Reading a minibinder interface on a bacterial DUF4288 protein

The target is a bacterial protein containing a DUF4288 domain. The site centres on a short helix and its flanking loops, where a 65-residue helical minibinder sits.

Target sequence: MGYVPKDARWYLADVVLEHVIEDDRRNLVHVNTHLVEAASPEEAYKKACELGRSSQRRYLNTDHKRVHVKYRGLRELNVIHDDLEDGVELSFEEIVSVPESRLKRWVKPKKELGVFAPRRPRTRGPNYMPLSVMRDLEAAGFTRADLEGRSGRRRSSRSAGHGKRARPRK

Starting binder: MEIFQEIYPKHGKQAIRAIAEVYKDFRKTKDVDKLKEKLRKVAKDFGIPESSVDELIEVAISKFQ

Computed backbone of the complex, before any changes:
């Protein structure tokens, strides 16, 4: 149990959302970290749970399969000890007896940090993209054929180069 | 549409919507410099890496120019 200052105003909540997708045996779990303003740990808890419950939804993905987003609970709820400003520590983790090889794997070169890393080719993960996203793209001028041809297939738009048409992989 | 399938998981529906609005504007103006400027602003707002922005620019030019 951590220390909570009497005048604490800000908390971090890790909300766990499970995505269950029709015809895909793999679940997909998001752990979303939220900033929560509260006057007490009990208020922070209530607000964090409500964020989780209000995130539950059912919709169709771009393959027209049902997606059910289920709130599973909080992974963690911790206080932010200082005022919110540039450089504030949001959380920390204390780990003892870390082997050198593991420590080296934790530290990434600049180019591998998420904000700098190049786009990775798509891997096959569960499809949780809502069908409503297709509506936005259609309004932008993409045809249904443009969109549906990509839903269940892997194609690289990078092969198009300087505006050349992408050649599908055989 | 491979790029959108890669953007959505990391950046959400709002990022796709913002990109779509830029594309609508480009279809009307055909102004490549404005396209680049607006896509870079969207990318900054949503944390989209520059390599993805380059691809989004290429998609717009290929599809709508």
């Amino acid at each position: 149990m951590g220390y909570v200052p009497k005048d604490a105003r800000w908390y971090l909540a890790d909300v766990v959302l499970e995505h269950v997708i029709e015809d895909d045996r793999r679940n997909l779990v998001h752990v979303n970290t939220h900033l929560v303003e509260a006057a007490s740990p009990e208020e922070a808890y209530k607000k964090a749970c409500e964020l989780g419950r209000s995130s539950q939804r059912r919709y169709l993905n771009t393959d027209h399969k049902r997606v059910h987003v289920k709130y599973r609970g909080l992974r963690e709820l911790n206080v932010i000890h200082d005022d919110l400003e540039d450089g504030v520590e949001l959380s920390f983790e204390e780990i003892v007896s870390v082997p050198e090889s593991r420590l080296k794997r934790w530290v990434k070169p600049k180019k591998e940090l998420g904000v700098f890393a190049p786009r990775r080719p798509r891997t096959r993960g569960p499809n949780y993209m809502p069908l409503s996203v297709m509506r936005d793209l259609e309004a932008a001028g993409f045809t249904r054929a443009d969109l549906e041809g990509r839903s269940g297939r892997r194609r690289s738009s990078r092969s198009a180069g300087h505006g050349k048409r992408a050649r599908p992989r055989k | 549409m491979e790029i959108f399938q890669e953007i959505y998981p990391k950046h959400g529906k709002q990022a796709i919507r913002a990109i779509a609005e830029v594309y609508k504007d480009f279809r009307k103006t055909k102004d490549v410099d404005k396209l680049k400027e607006k896509l870079r602003k969207v990318a900054k707002d949503f944390g989209i890496p520059e390599s993805s922005v380059d691809e989004l620019i290429e998609v717009a030019i290929s599809k709508f120019q």

All structures and changes in binding described here come from computation, not experiment. Each trial mutates the baseline, the best binder so far, and is compared with it.

Trial 1. Binder Glu2 rests against target Arg155, and binder Phe64 covers the target's Ala140, Gly141 and Phe142. What does E2Q/F64I do?

Result: The variant ranks lower and cannot be placed confidently on the target. Losing either the charge or the aromatic ring could be responsible.

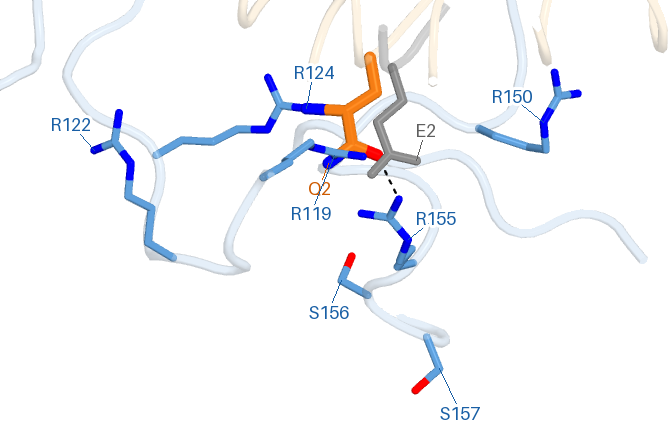
E2Q near target Arg119, Arg150 and Arg155, with the old side chain gray, the new one orange and target residues blue. Each close-up shows one of several predicted models, with close polar atoms joined by dashes; some don't hold up in repeat predictions, and the text doesn't count them.

Trial 2. In the binder's first helix, Glu6 forms a salt bridge with target Arg119, and Pro9 meets target Tyr128. How does E6Q/P9I fare?

Result: The ranking is essentially unchanged. The binder shifts, the salt bridge disappears, and Ile9 still meets only Tyr128. That bridge appears dispensable.

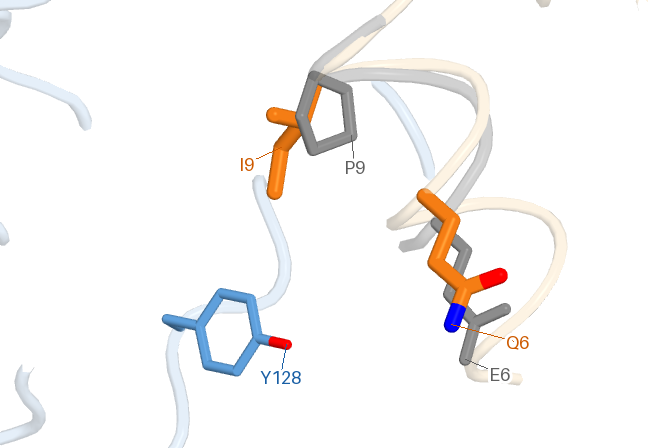
E6Q/P9I near target Tyr128, with the old binder overlaid on the new pose.

Trial 3. Binder Asp25, Arg40, Pro49 and Ser62 have no steady hold on the target. Does D25E/R40Q/P49S/S62K matter?

Result: It ties with the baseline in silico. Ser49 grazes target Ala117 and the others stay clear, while binder Arg27 and Glu55 lose contacts at no evident net cost.

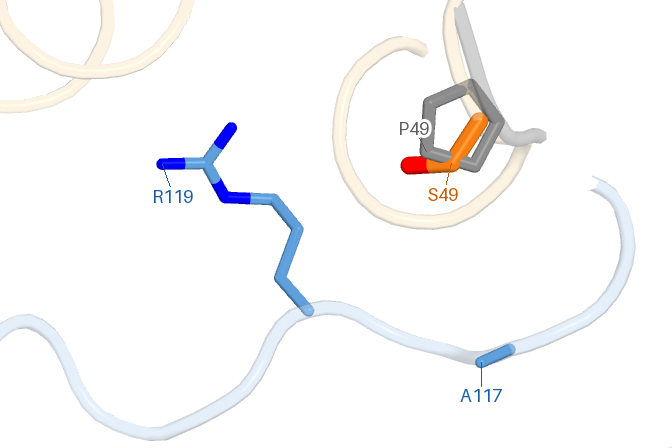
P49S near target Ala117 and Arg119.

Trial 4. Ala20, in the binder's second helix, lies against target Asp136. What comes of adding a hydroxyl with A20S?

Result: The modelled interface holds level. Ser20 hydrogen bonds to the Asp136 backbone, perhaps only repaying the cost of taking its hydroxyl out of water.

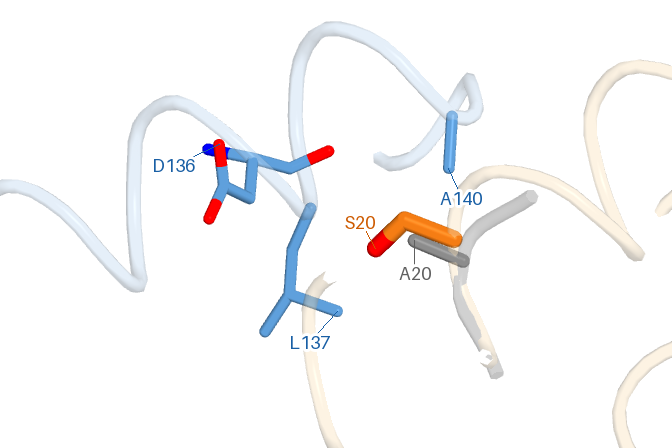
A20S beside target Asp136, Leu137 and Ala140.

Trial 5. In the binder's fourth helix, Ser52 brushes target Arg119, while Lys63 lies on target Phe142 and pairs with Asp146. What follows from S52L/K63T?

Result: The variant ranks about the same. Leu52 finds no partner, and Thr63 keeps only the Phe142 contact, so this salt bridge also seems to contribute little.

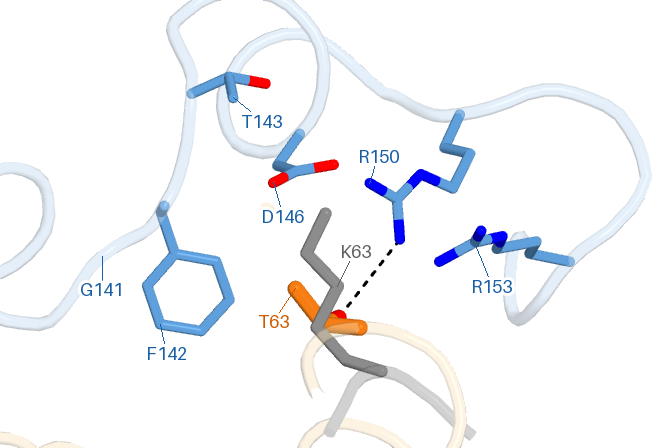
K63T near target Phe142 and Asp146.

Trial 6. Binder Arg27 lies over target Ala140 and Gly141, hydrogen bonding to the Ala140 backbone. How does R27Y compare?

Result: It underperforms in silico, with no reliable pose. Arginine's flexible reach and hydrogen bond donors may suit the exposed carbonyls at this helix end better than a rigid ring does.

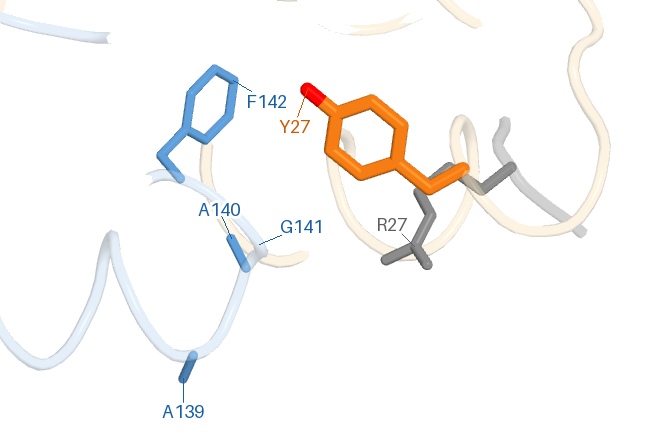
R27Y beside target Ala140, Gly141 and Phe142.

Trial 7. Binder Met1 touches target Phe142, Asp146 and Leu147, and binder Glu2 meets target Arg155. Binder Tyr8 covers target Tyr128, Met129, Pro130 and Val133, while binder Arg17 pairs with target Asp136. What is the effect of M1S/E2Y/Y8W/R17D?

Result: The ranking hardly moves. Trp8 covers the same patch, Ser1 makes a backbone hydrogen bond with Asp146, and Tyr2 reaches target Pro121, Glu148 and Gly149. Asp17 puts like charge beside Asp136, so gains and losses may cancel.

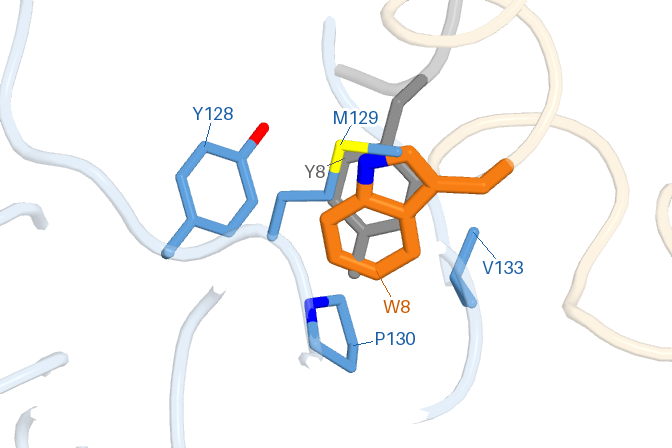
Y8W against target Tyr128, Met129, Pro130 and Val133.

Trial 8. Binder Pro9 touches only target Tyr128. What happens with P9F?

Result: The modelled interface improves greatly, and this becomes the baseline. The binder shifts, and Phe9 packs on Tyr128, Pro130 and the target's strand residues Arg57 and Tyr59, adding a backbone hydrogen bond to Arg57. Binder Glu6 releases target Arg119. Since Ile9 brought no gain in trial 2, the ring's reach toward the strand probably matters more than simply removing proline.

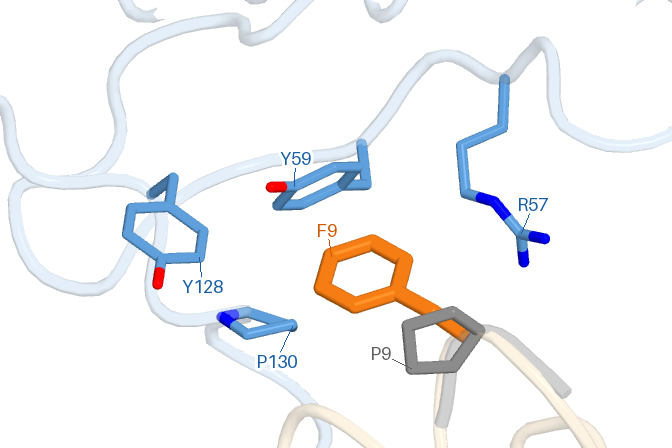
P9F among target Arg57, Tyr59, Tyr128 and Pro130, with the old binder overlaid on the new pose.

Trial 9. Binder Met1 now touches target Phe142 and Arg150, and binder Phe4 meets target Leu137. The binder's Ser52 is free, and its Lys63 contacts target Phe142 and Asp146. Where does M1W/F4M/S52Q/K63H land?

Result: It ranks far lower. Trp1 settles on target Met129, Leu137 and Leu147, Met4 keeps Leu137, and His63 hydrogen bonds to target Gly141 and Asp146. However, the binder moves and its Phe9 leaves target Arg57 and Tyr59, a loss that probably outweighs the new contacts.

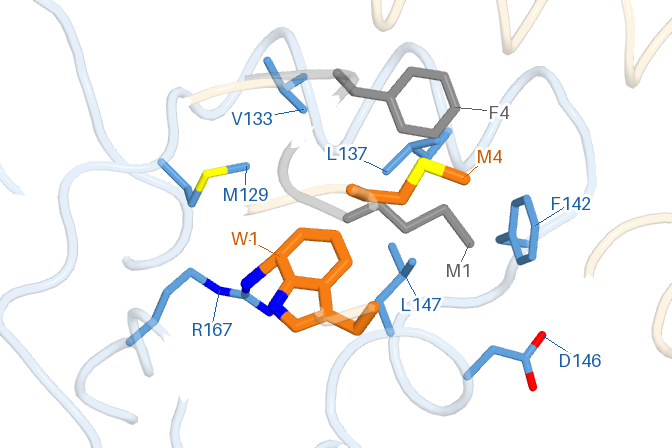
M1W/F4M near target Met129, Leu137, Phe142 and Leu147.

Trial 10. Binder Met1 rests on target Phe142 and Arg150, while binder Arg27 now only skims target Ala139 to Gly141. What does M1L/R27F bring?

Result: The modelled interface deteriorates. Phe27 packs on target Ala140 to Phe142, but Leu1 merely grazes target Met129 and Leu147. In the shifted pose, binder Phe9 loses its hydrogen bond to target Arg57, which may explain the drop.

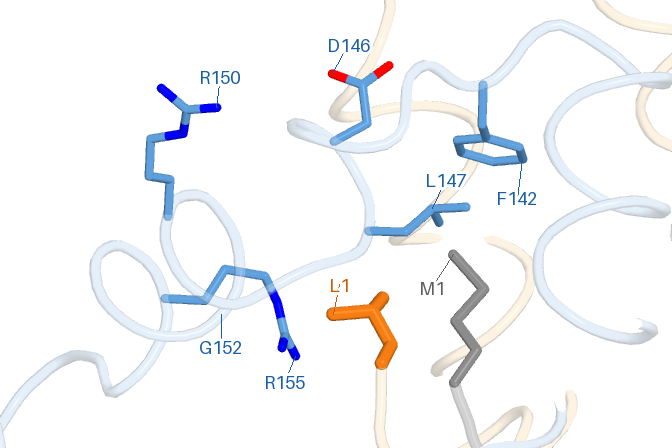
M1L near target Phe142, Leu147 and Arg150.

Trial 11. Binder Glu6 has no steady partner, and binder Ala20 sits against target Asp136. How does E6L/A20F perform?

Result: The pair is predicted to destabilize the complex severely, and no dependable pose emerges. Crowding at position 20, where alanine and serine both fit, is a plausible cause, though neither mutation is tested alone.

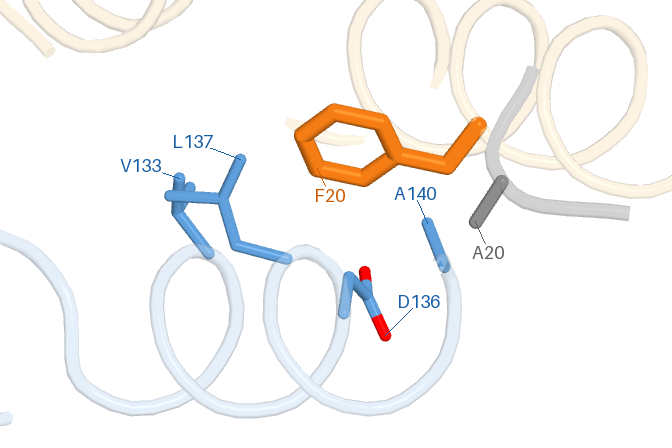
A20F beside target Val133, Asp136, Leu137 and Ala140.

Trial 12. Binder Gln5 lies along target Tyr128 and Met129. What does Q5H change?

Result: The variant ranks lower. His5 keeps only Met129, the binder shifts, and its Phe9 loses hold of target Arg57. Glutamine may help seat the first helix so that position 9 meets the strand.

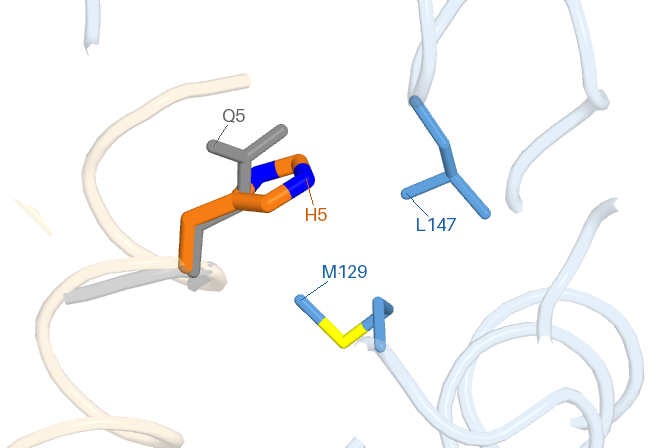
Q5H near target Met129 and Leu147, with the old binder overlaid on the new pose.

Trial 13. The binder's Glu2 grazes target Arg150, its Glu6 is free, and its Tyr8 covers target Pro130 and Val133. Binder Phe9 spans target Arg57, Tyr59, Tyr128 and Pro130. What about E2Y/E6R/Y8W/F9M?

Result: It performs on a par with the baseline in silico. Met9 retains only Arg57, hydrogen bond included, while Trp8 extends onto Arg57 and Tyr59, possibly compensating for the lost ring. Tyr2 and Arg6 make little or no contact.

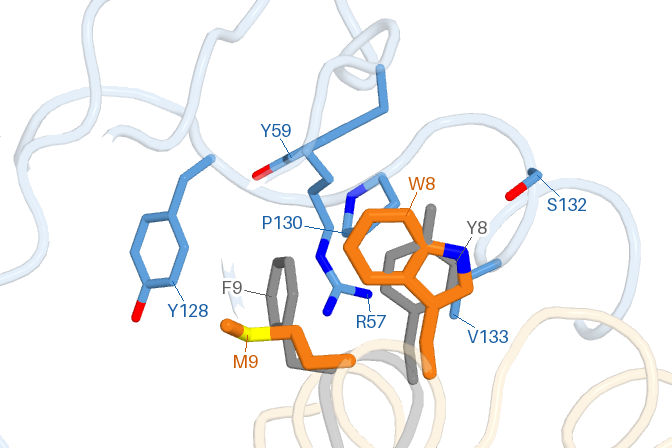
Y8W/F9M near target Arg57, Tyr59, Pro130 and Val133.

Trial 14. Binder Met1 meets target Phe142 and Arg150, and binder Gln5 meets target Tyr128 and Met129. The binder's Phe9 holds target Arg57 and its neighbours, and its Arg17 pairs with target Asp136. How does M1Q/Q5Y/F9M/R17K compare?

Result: This combination underperforms in silico. Gln1 makes backbone hydrogen bonds to target Asp146 and Leu147, and Tyr5 adds target Arg122, but Lys17 scarcely reaches Asp136. The pose shifts and Met9 bonds to the backbone of target Arg169 instead of Arg57, again suggesting that the strand contact matters.

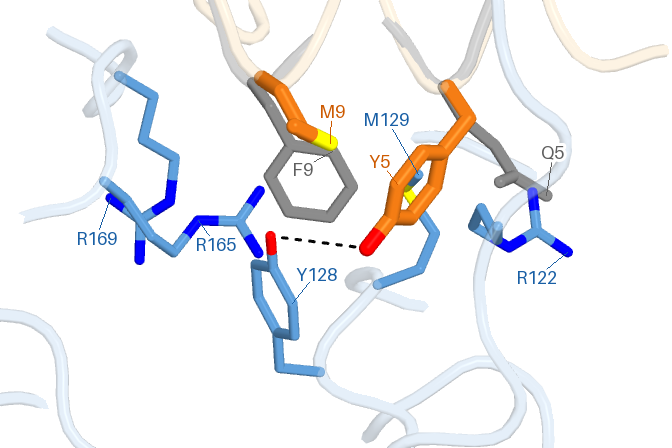
Q5Y/F9M near target Arg122, Tyr128, Met129 and Arg169, with the old binder overlaid on the new pose.

Trial 15. Lys13, in the binder's second helix, just brushes target Asp136, and Lys34, in its third, is off the interface. What does K13Q/K34S do?

Result: The pair is predicted to stabilize the complex and is carried forward. In an adjusted pose, Gln13 hydrogen bonds to target Ser132 and Asp136 and packs on Ser132 and Val133. Its amide, both donor and acceptor, is the likelier source of the gain, since Ser34 makes no steady contact.

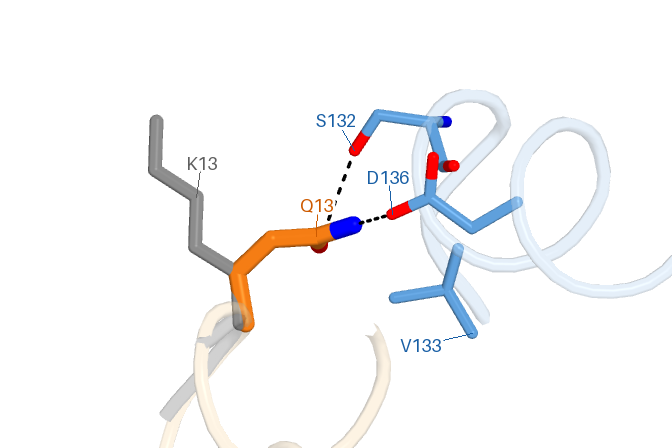
K13Q beside target Ser132, Val133 and Asp136, with the old binder overlaid on the new pose.

Trial 16. In this baseline, binder Phe4 touches target Met129, Leu137, Phe142 and Leu147, and binder Glu6 again pairs with target Arg119. Binder Tyr8 covers target Tyr59, Pro130 and Val133, and binder Ile16 meets Val133 and Leu137. What follows from F4M/E6R/Y8W/I16V?

Result: The variant outperforms the baseline in silico and replaces it. Met4 keeps only Leu137, Val16 only Val133, and Arg6 grazes target Arg169. As the binder shifts, Trp8 adds target Arg57 and binder Phe9 regains its packing there. Smaller neighbours may let both rings settle against the strand, but no single mutation can be credited.

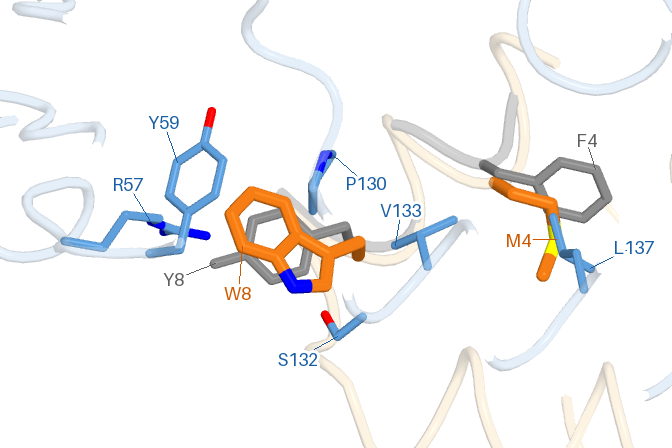
F4M/Y8W near target Arg57, Tyr59, Val133 and Leu137, with the old binder overlaid on the new pose.

Trial 17. Binder Arg17 pairs with target Asp136, while the binder's Tyr23, Arg27 and Phe64 surround target Ala140 to Phe142. What is the effect of R17Q/Y23I/R27S/F64L?

Result: The modelled interface deteriorates. Ile23, Ser27 and Leu64 keep similar partners, but Gln17 forms no salt bridge, and binder Gln13 loses part of its grip on target Ser132. Weaker polar contacts or thinner cover over Phe142 could be responsible.

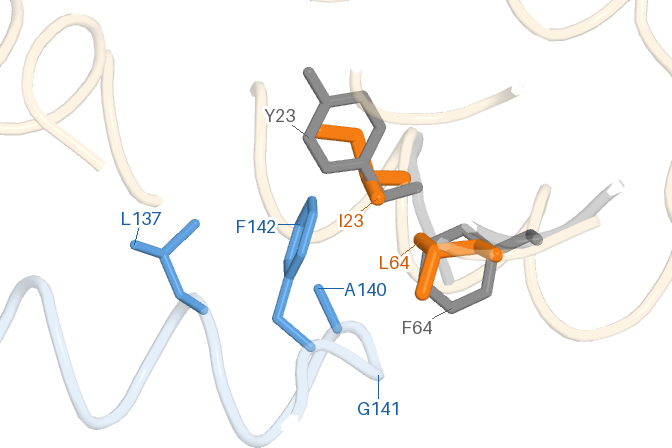
Y23I/F64L around target Ala140, Gly141 and Phe142.

Trial 18. Binder Gln13 hydrogen bonds to target Ser132 and Asp136. What happens with Q13L?

Result: The design ranks far lower. Leu13 still packs on Ser132 but cannot make those hydrogen bonds, which suggests that this spot needs polar chemistry as well as shape.

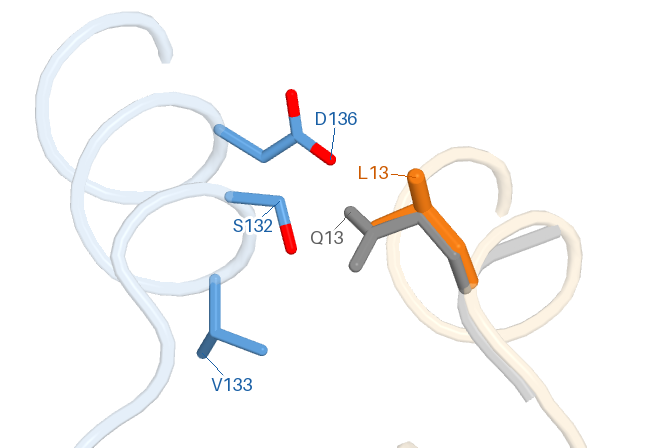
Q13L beside target Ser132, Val133 and Asp136.

The best design comes from trial 16. It carries F4M/E6R/Y8W/P9F/K13Q/I16V/K34S and ranks far above the start, with a confidently predicted interface.

Final binder: MEIMQRIWFKHGQQAVRAIAEVYKDFRKTKDVDSLKEKLRKVAKDFGIPESSVDELIEVAISKFQ

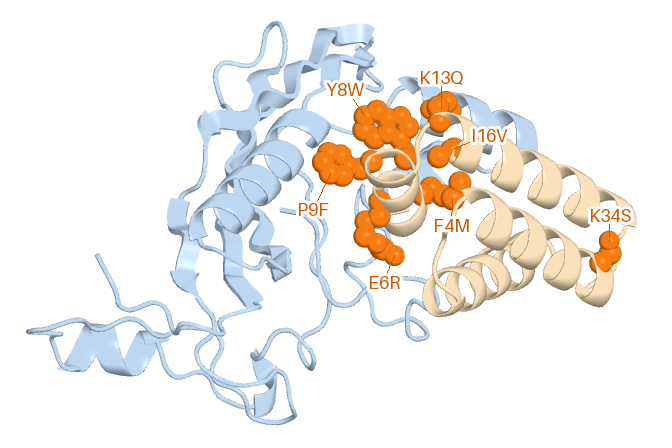
The final complex, with the target pale blue, the binder pale orange and side chains that differ from the start as orange spheres.

The predictions favor a binder that grips both the target's strand around Arg57 and its helix around Asp136. Large hydrophobic side chains at binder positions 8 and 9, here tryptophan and phenylalanine, cover target Arg57, Tyr59, Pro130 and Val133, with position 9 hydrogen bonded to Arg57. Glutamine suits position 5 along the target's Tyr128 loop, and position 13, where it bonds to target Ser132 and Asp136.

The models also support a small residue at binder position 20, arginine at 17 and 27, and hydrophobic cover over target Leu137 and Phe142 from binder positions 1, 4, 23, 59 and 64, though most of these are tested only in combination. The salt bridges from binder positions 6 and 63 look optional. The predictions argue against leucine at 13, a ring at 27, probably bulk at 20, and mutations that pull the first helix away from target Arg57, even when they add contacts elsewhere.